# Editing a minibinder against a DUF5615 domain-containing protein

The target, a DUF5615 domain-containing protein from Terriglobia: MIRFLADANFNFSIVKGCRHREPAMDFLSANEAGLDGIPDPDVLAIASDENRILVTHGIKTMPQHFGDFLMTVRSCPGVFLVSQDEAIAVVVDELVLIWAASDAQEWENRIVKLPRL

The starting 69-residue minibinder: KKKKKRSRWWDDEDLAEILEEQKEKMAEQLESMLENNGDGDEEEIAELVEKFEAFMESMAELIEDDEEE

Folding the sequences together gives this model.
């Protein structure tokens, strides 16, 4: 099953909403992962090491860091970019759908904006 | 519902510039790998190409999504 990691500045209400909707979902929060103050390249390394899709609001900085990360010998399970302006319920609905209805391989090495609809 | 100026946290020109820079880095990496012919370069080259194609395709979708009328 797909596993998620929330970036340090990611809206925790989304994480809580996902966990409420699907208690079986493995969504690791930034606090639980100790991500406070950790630079984006290191966050990507953590996500890759734990085989988690990184969920973040950092659209301006993450694309470059992600591209640089992929130049190494490492792969990344994927990066989901979420606008801070999106309704929490909409984002939660989409993350639950992706978790339930997609394969982890579909997102590997991709950077995707959510919601897509 | 007046929706003209999206509240965006990114700029299309910045994303396109990042994509072009990454294409250049990828080309340099491939060139280096081809010069250092080795005992598995074919597989490593294929893996790098696949990863970067996935990245480029997803980046292009971000840019195109933003250019949607």
């Amino acid at each position: 099953m797909i596993r998620f990691l929330a970036d340090a500045n990611f809206n925790f209400s989304i994480v809580k909403g996902c966990r409420h909707r699907e208690p079986a979902m493995d969504f690791l929060s930034a606090n639980e992962a100790g991500l406070d103050g950790i630079p984006d390249p290191d966050v990507l390394a953590i996500a890759s090491d734990e085989n988690r899709i990184l969920v973040t609001h950092g659209i301006k900085t993450m694309p470059q860091h992600f591209g640089d990360f992929l130049m190494t010998v490492r792969s990344c399970p994927g990066v989901f970019l979420v606008s801070q302006d999106e309704a929490i319920a909409v984002v939660v609905d989409e993350l639950v759908l992706i978790w339930a209805a997609s394969d982890a391989q579909e997102w590997e090495n991709r950077i995707v904006k959510l919601p897509r609809l | 519902k007046k929706k003209k100026k999206r509240s965006r946290w990114w700029d299309d020109e910045d994303l396109a510039e990042i994509l072009e820079e990454q294409k250049e880095k990828m080309a340099e990496q491939l060139e280096s790998m081809l010069e250092n012919n080795g005992d598995g370069d074919e597989e490593e080259i294929a893996e790098l190409v696949e990863k970067f194609e996935a990245f480029m395709e997803s980046m292009a979708e971000l840019i195109e999504d933003d250019e949607e009328e």

The target's site centered on a helix bearing P63, Q64, F66, G67, D68, L70 and M71. Around it lay loop residues I59, K60, R74, S75 and N109, and strand residues L81, R110, I111 and K113. The binder covered it with two helices and an N-terminal loop.

Nothing was measured in a laboratory: every structure and outcome was computed. Each candidate was made from, and compared with, the best design so far, called the incumbent. Residues belong to the binder unless identified as the target's.

## I18V

In the computational screen, I18V was predicted to leave binding about unchanged. In helix 1, valine met the target's P63 and Q64 just as isoleucine had, suggesting that the extra carbon added little. The starting design remained the incumbent.

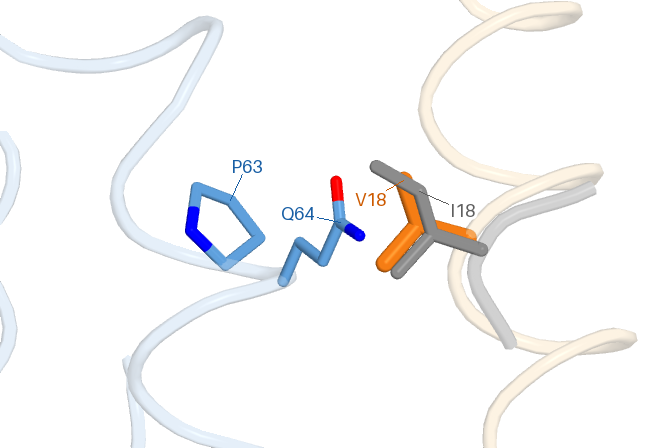
I18V beside target P63 and Q64, with the old side chain gray, the new one orange and target residues blue. These views use one predicted model apiece and draw its polar contacts as dashes; some don't hold up in repeat predictions, and the text doesn't count them.

## K51R

With K51R, the target was predicted to gain a tighter partner. The helix 2 lysine had hydrogen-bonded to the target's backbone at L70, T72 and R74. Arginine kept only the L70 bond, but added packing against target R74 to that against L70, S75 and N109. Its broad, flat tip may have fitted this loop better. K51R was carried forward.

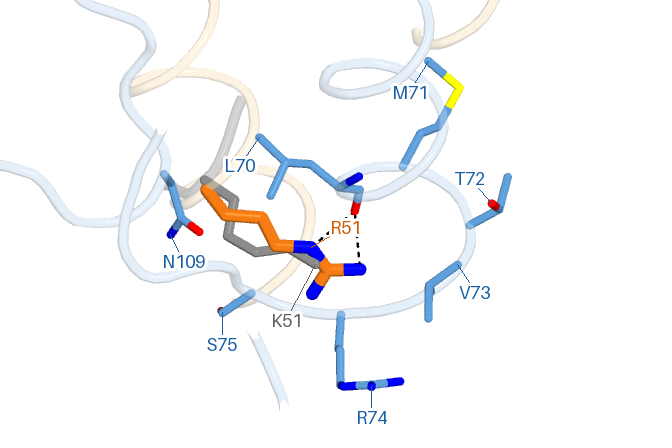
K51R with target L70 through S75 and N109.

## L15I, F55N, S58D and M59F

Modelled with the target, the L15I, F55N, S58D and M59F variant appeared a far weaker binder and was discarded. No reliable complex emerged. In the incumbent, L15 and M59 touched target P63, F55 covered target F66, G67, L70 and I111, and S58 hydrogen-bonded to the target's I111 backbone. Placing polar groups against this largely nonpolar surface was a plausible cost, though no edit was isolated.

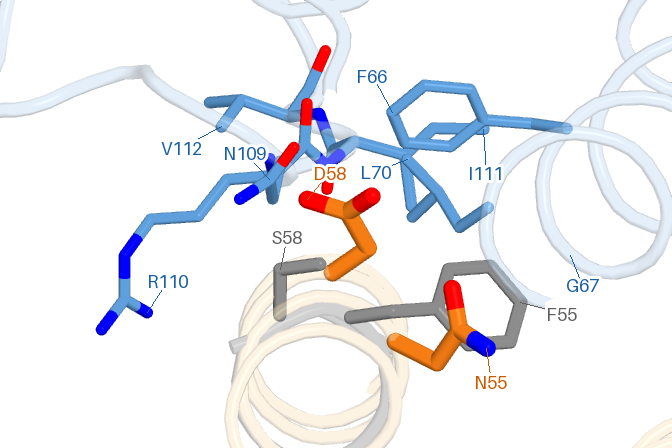
F55N and S58D laid onto the earlier pose, near target F66, G67, L70 and N109 through V112.

## I18L, Q29I, F55W and S58Q

The predicted effect of I18L, Q29I, F55W and S58Q was strongly unfavorable, and the incumbent stayed. W55 hydrogen-bonded to the target's P63 backbone, but gave up packing on target I111 and the backbone bond to target N109. L18 lost target P63, and E57 lost its salt bridge to target R110. Meanwhile, I29 settled against target M71 and Q58 added a bond to the target's N109 backbone. The bulkier residues at 55 and 58 may have disturbed helix 2's fit.

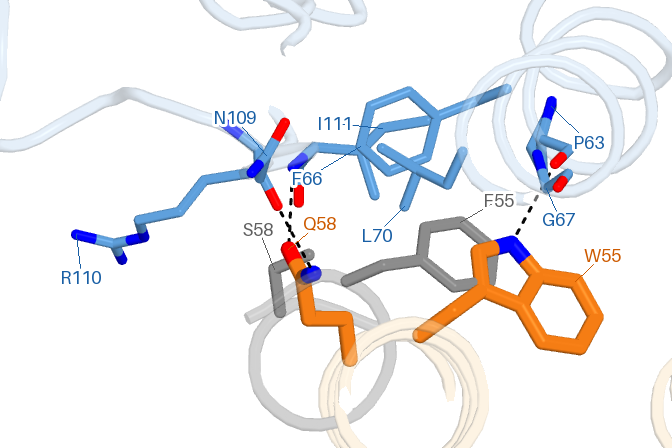
F55W and S58Q among target P63, F66, G67, L70 and N109 through I111.

## F52Y, A54L, F55Y and M59D

Together, F52Y, A54L, F55Y and M59D were predicted to weaken binding sharply, and were dropped. The model found no trustworthy placement. All sat on helix 2, where F52 had contacted target M71 and A54 target N109 and R110. Aspartate seemed a poor substitute for M59 against the target's nonpolar P63 and I111, but the other edits could have contributed.

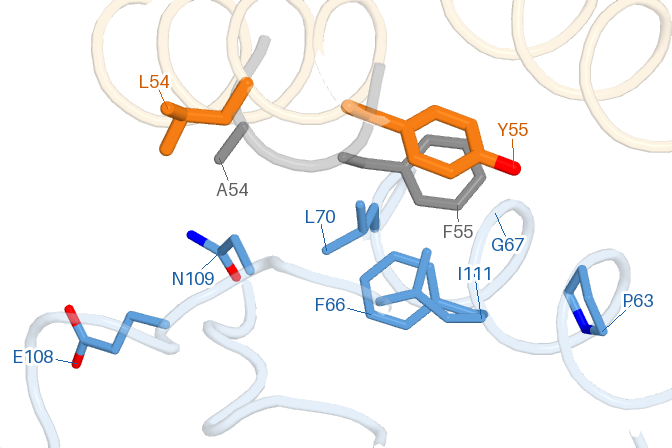
F55Y and A54L near target P63, F66, G67, L70, E108, N109 and I111.

## R6Y, Q22R, L48F and M59E

Given R6Y, Q22R, L48F and M59E, the target was expected to find the binder a much looser partner. The pose was uncertain, and the incumbent held. Previously, R6 had paired with target D85, Q22 had hydrogen-bonded to target D68, and L48 had rested on target M71. Position 59 again received a charge, possibly a shared cause with the preceding result.

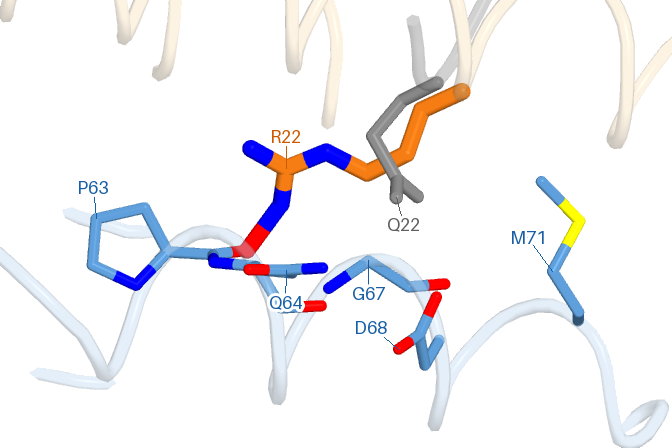
Q22R near target P63, Q64, G67, D68 and M71.

## W9P and I18V

The modelled W9P and I18V variant seemed little different as a binder and was not kept. Proline gave up the loop tryptophan's contacts with target I59, L81, S83 and K113, while V18 preserved those with target P63 and Q64. W9 apparently contributed less than its reach suggested.

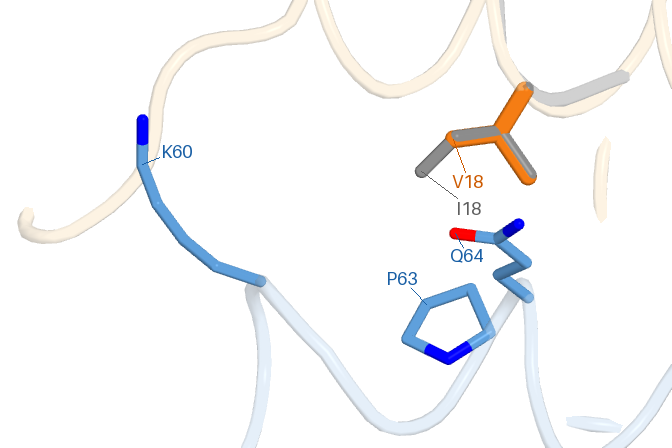
I18V beside target K60, P63 and Q64.

## W10V and A54D

The computed effect of W10V and A54D was essentially null, leaving the incumbent in place. In the loop, V10 retained target I59 and reached target K60. D54 still touched target N109 and traded packing on target R110 for a salt bridge. Exposed charge pairs often gain little because water competes for both partners.

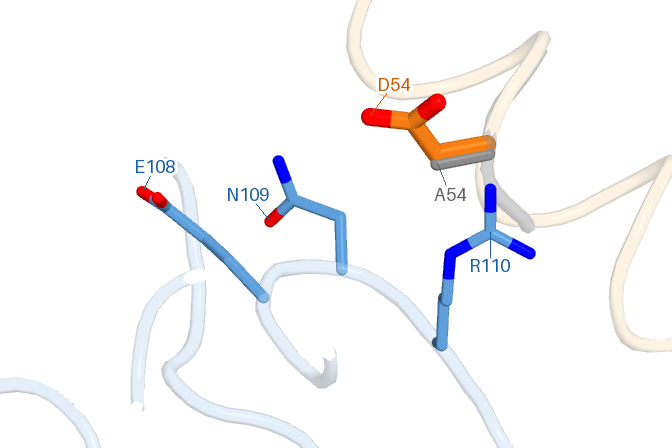
A54D beside target E108, N109 and R110.

## I18V and D66V

The screen predicted that I18V with D66V would strengthen binding, and both were carried forward. The pose shifted. V18 left target P63 and Q64, while V66, in helix 2, only grazed target I59 and K113, where aspartate had made no lasting contact. L15 now met target K60, L19 target P63 and M26 target Q64, while Q22 released target G67 and D68.

Reseating helix 1 may have produced the gain. I18V had been neutral before, pointing to D66V or the combination, but D66V was never tested alone.

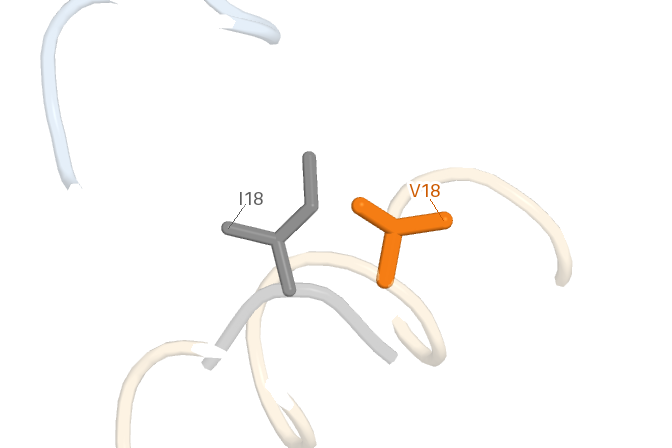
I18V with the old binder laid onto the new pose, and no target residue close enough to draw.

## E57D and L62I

With E57D and L62I, the target was predicted to have an equivalent partner, so neither was retained. In helix 2, the shorter D57 lost the salt bridge to target R110. I62 kept target K113 and exchanged target L81 for I111 and V112. Either both changes mattered little or they offset each other.

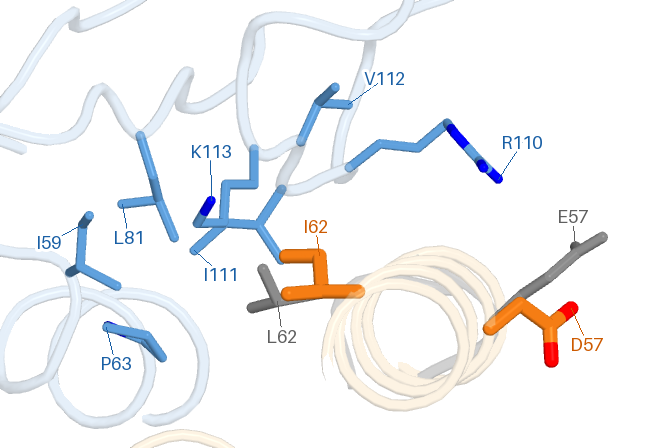
L62I and E57D near target I59, P63, L81 and R110 through K113.

## K25A, Q29K, V49I and E69Q

The K25A, Q29K, V49I and E69Q variant looked a stronger binder in the model and became the incumbent. In helix 1, K29 kept glutamine's contact with target M71 and added a salt bridge to target D68. Lysine suited this spot, offering a nonpolar stem and a positive tip. A25, I49 and Q69 made no persistent contacts, while W10 gained target I59, L81 and V82. The salt bridge was an appealing explanation, but credit belonged to the set.

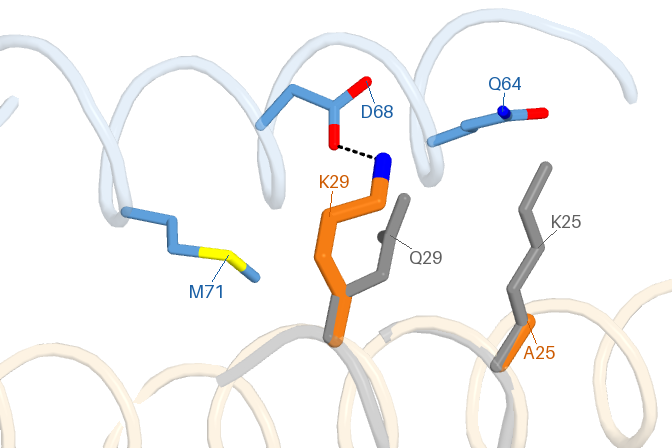
Q29K and K25A with target Q64, D68 and M71.

## D11L

For D11L, the predicted effect was negligible, and the incumbent stood. The loop aspartate had made no stable contact, and leucine merely brushed target K60. W10 lost target L81 and V82 without evident cost, again suggesting that the loop mattered little.

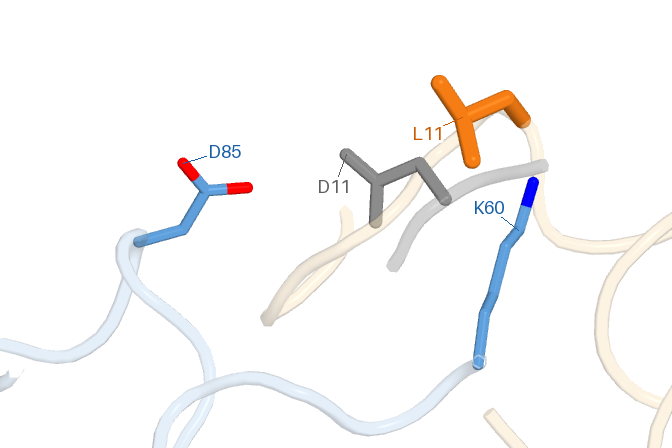
D11L near target K60 and D85.

## L48F

L48F was predicted to weaken binding and was rejected. Both side chains lay against target M71 from helix 2, but contacts changed elsewhere. W10 lost target L81 and V82 and L15 lost target I59, while V18 regained target P63 and Q64 and Q22 regained target G67. The larger ring may have nudged the binder toward its earlier seating.

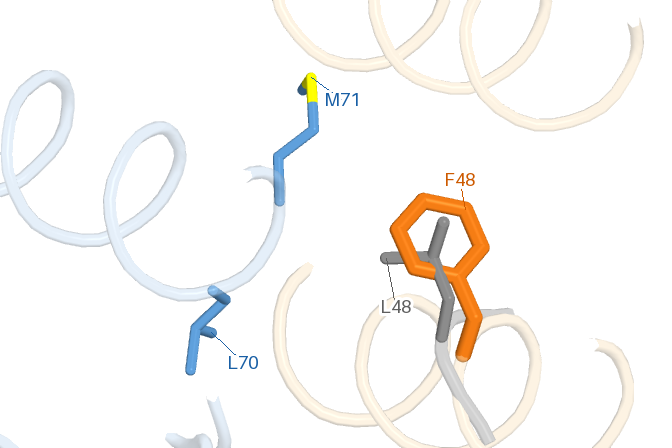
L48F beside target L70 and M71.

## W9I, W10A, E20D and A46L

After W9I, W10A, E20D and A46L, the target's partner was expected to be about as tight as before, and the incumbent remained. W9 had touched target H57 and I59, and W10 target I59, L81, V82, S83 and K113. Their replacements held none of these, and helical positions 20 and 46 stayed out of contact. Both tryptophans therefore appeared dispensable.

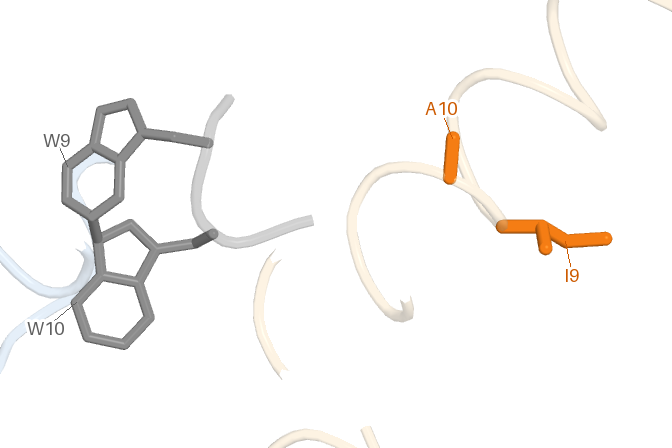
W10A and W9I with the old binder laid onto the new pose, and no target residue close enough to draw.

## K1S and F52M

Modelled in complex, the K1S and F52M variant seemed a stronger binder, and both edits were kept. Position 1 made no lasting contact in either form. In helix 2, F52 had lain against target G67 and M71, whereas M52 met target L70 and M71, and M26 also reached target M71. Flexible methionine may have let the helices close around that residue, although K1S could not be excluded.

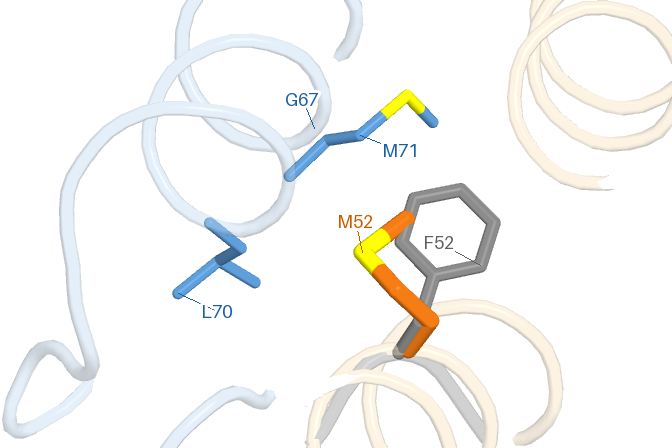
F52M with target G67, L70 and M71.

## D14L and F55Y

The computed effect of D14L and F55Y was close to null, and they were not adopted. In helix 1, L14 lost a marginal contact with target K60. Y55 preserved phenylalanine's contacts and added a hydrogen bond to the target's P63 backbone, while R51 lost target S75. Tyrosine evidently fitted here, hinting that the earlier candidate containing it had suffered from its other edits.

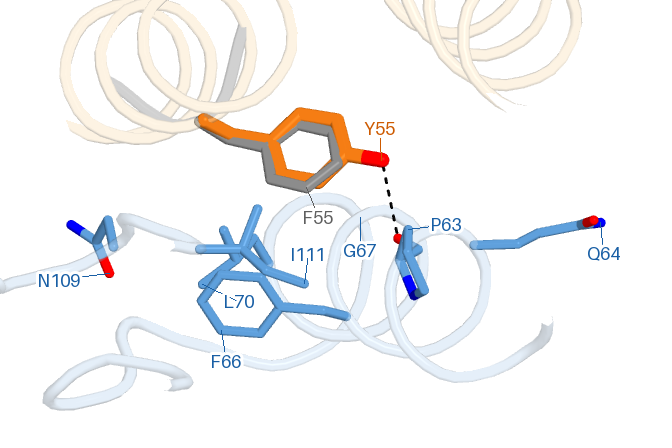
F55Y among target P63, Q64, F66, G67, L70, N109 and I111.

## L19D and S58E

L19D with S58E was predicted to weaken binding greatly, so the incumbent stayed. No dependable pose was found. L19 had covered target P63, and the small S58 had nestled against target R110 and I111, bonding to the latter's backbone. Either acid could have been costly to bury, even with the target's positive R110 nearby.

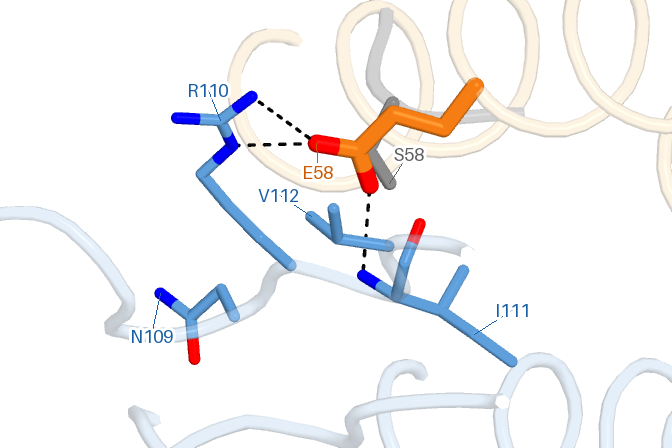
S58E beside target N109 through V112.

## W10I, E20D, Q22G and M26F

With W10I, E20D, Q22G and M26F, the target was predicted to get a looser partner, and the candidate was set aside. Glycine removed Q22's bond to the target's K60 backbone and its contact with target Q64. F26 kept target M71 but lost target G67 and D68, and K29's salt bridge disappeared. I10 reached target K60, while D20 remained out of contact. Helix 1 seemed to have slipped, perhaps partly because glycine destabilizes helices.

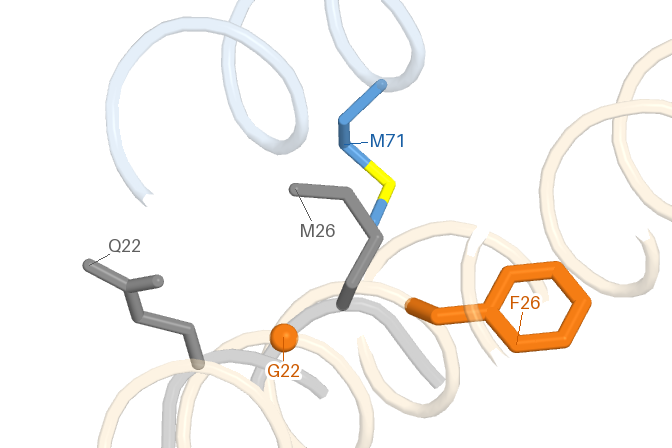
M26F and Q22G near target M71, with the old binder laid onto the new pose.

## K5R, W10H, L19I and M52F

The modelled K5R, W10H, L19I and M52F variant appeared a far weaker binder and was not kept. Loop positions 5 and 10 had no regular contacts before or after. I19 lost target P63, F52 kept target M71 but lost target L70, and M26 lost target D68. Earlier incumbents had carried F52, so L19I may have added to the cost, though the contacts did not fully explain its size.

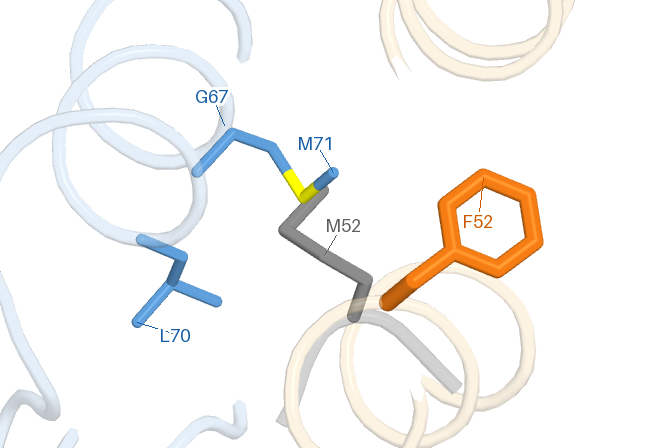
M52F with target G67, L70 and M71.

## The best design and what the target wants

The best design carried K1S, I18V, K25A, Q29K, V49I, K51R, F52M, D66V and E69Q. It was predicted to bind far better than the start, with a confidently modelled interface.

Its sequence: SKKKKRSRWWDDEDLAEVLEEQKEAMAEKLESMLENNGDGDEEEIAELIERMEAFMESMAELIEDVEEQ

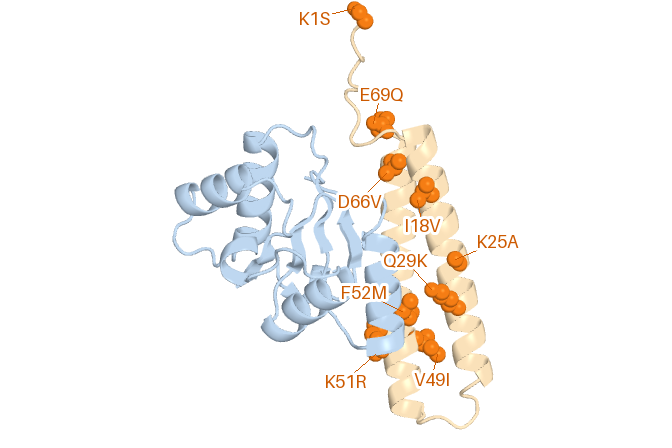
The final complex, with the target pale blue, the binder pale orange and side chains that differ from the start as orange spheres.

The predictions favored a nonpolar core on helix 2: phenylalanine or tyrosine at 55 over target F66, G67, L70 and I111, methionine at 59 against target P63 and I111, and leucine or isoleucine at 62 beside target K113. Around target M71, they favored leucine at 48 and flexible methionines at 26 and 52. Leucine at 19 covered target P63.

The preferred polar residues were arginine at 51 by target L70 and the following loop, a small serine at 58 bonding to the target's I111 backbone, glutamine at 22 reaching the target's K60 backbone, and lysine at 29 opposite target D68. The loop tryptophans and salt bridges to target R110 appeared optional.

The predictions argued against phenylalanine at 48. They also disfavored candidates that replaced L19, S58 or M59, especially with acids, or put asparagine or tryptophan at 55. These latter warnings, like most of the preferences, rested on combined edits and were less certain for any single position.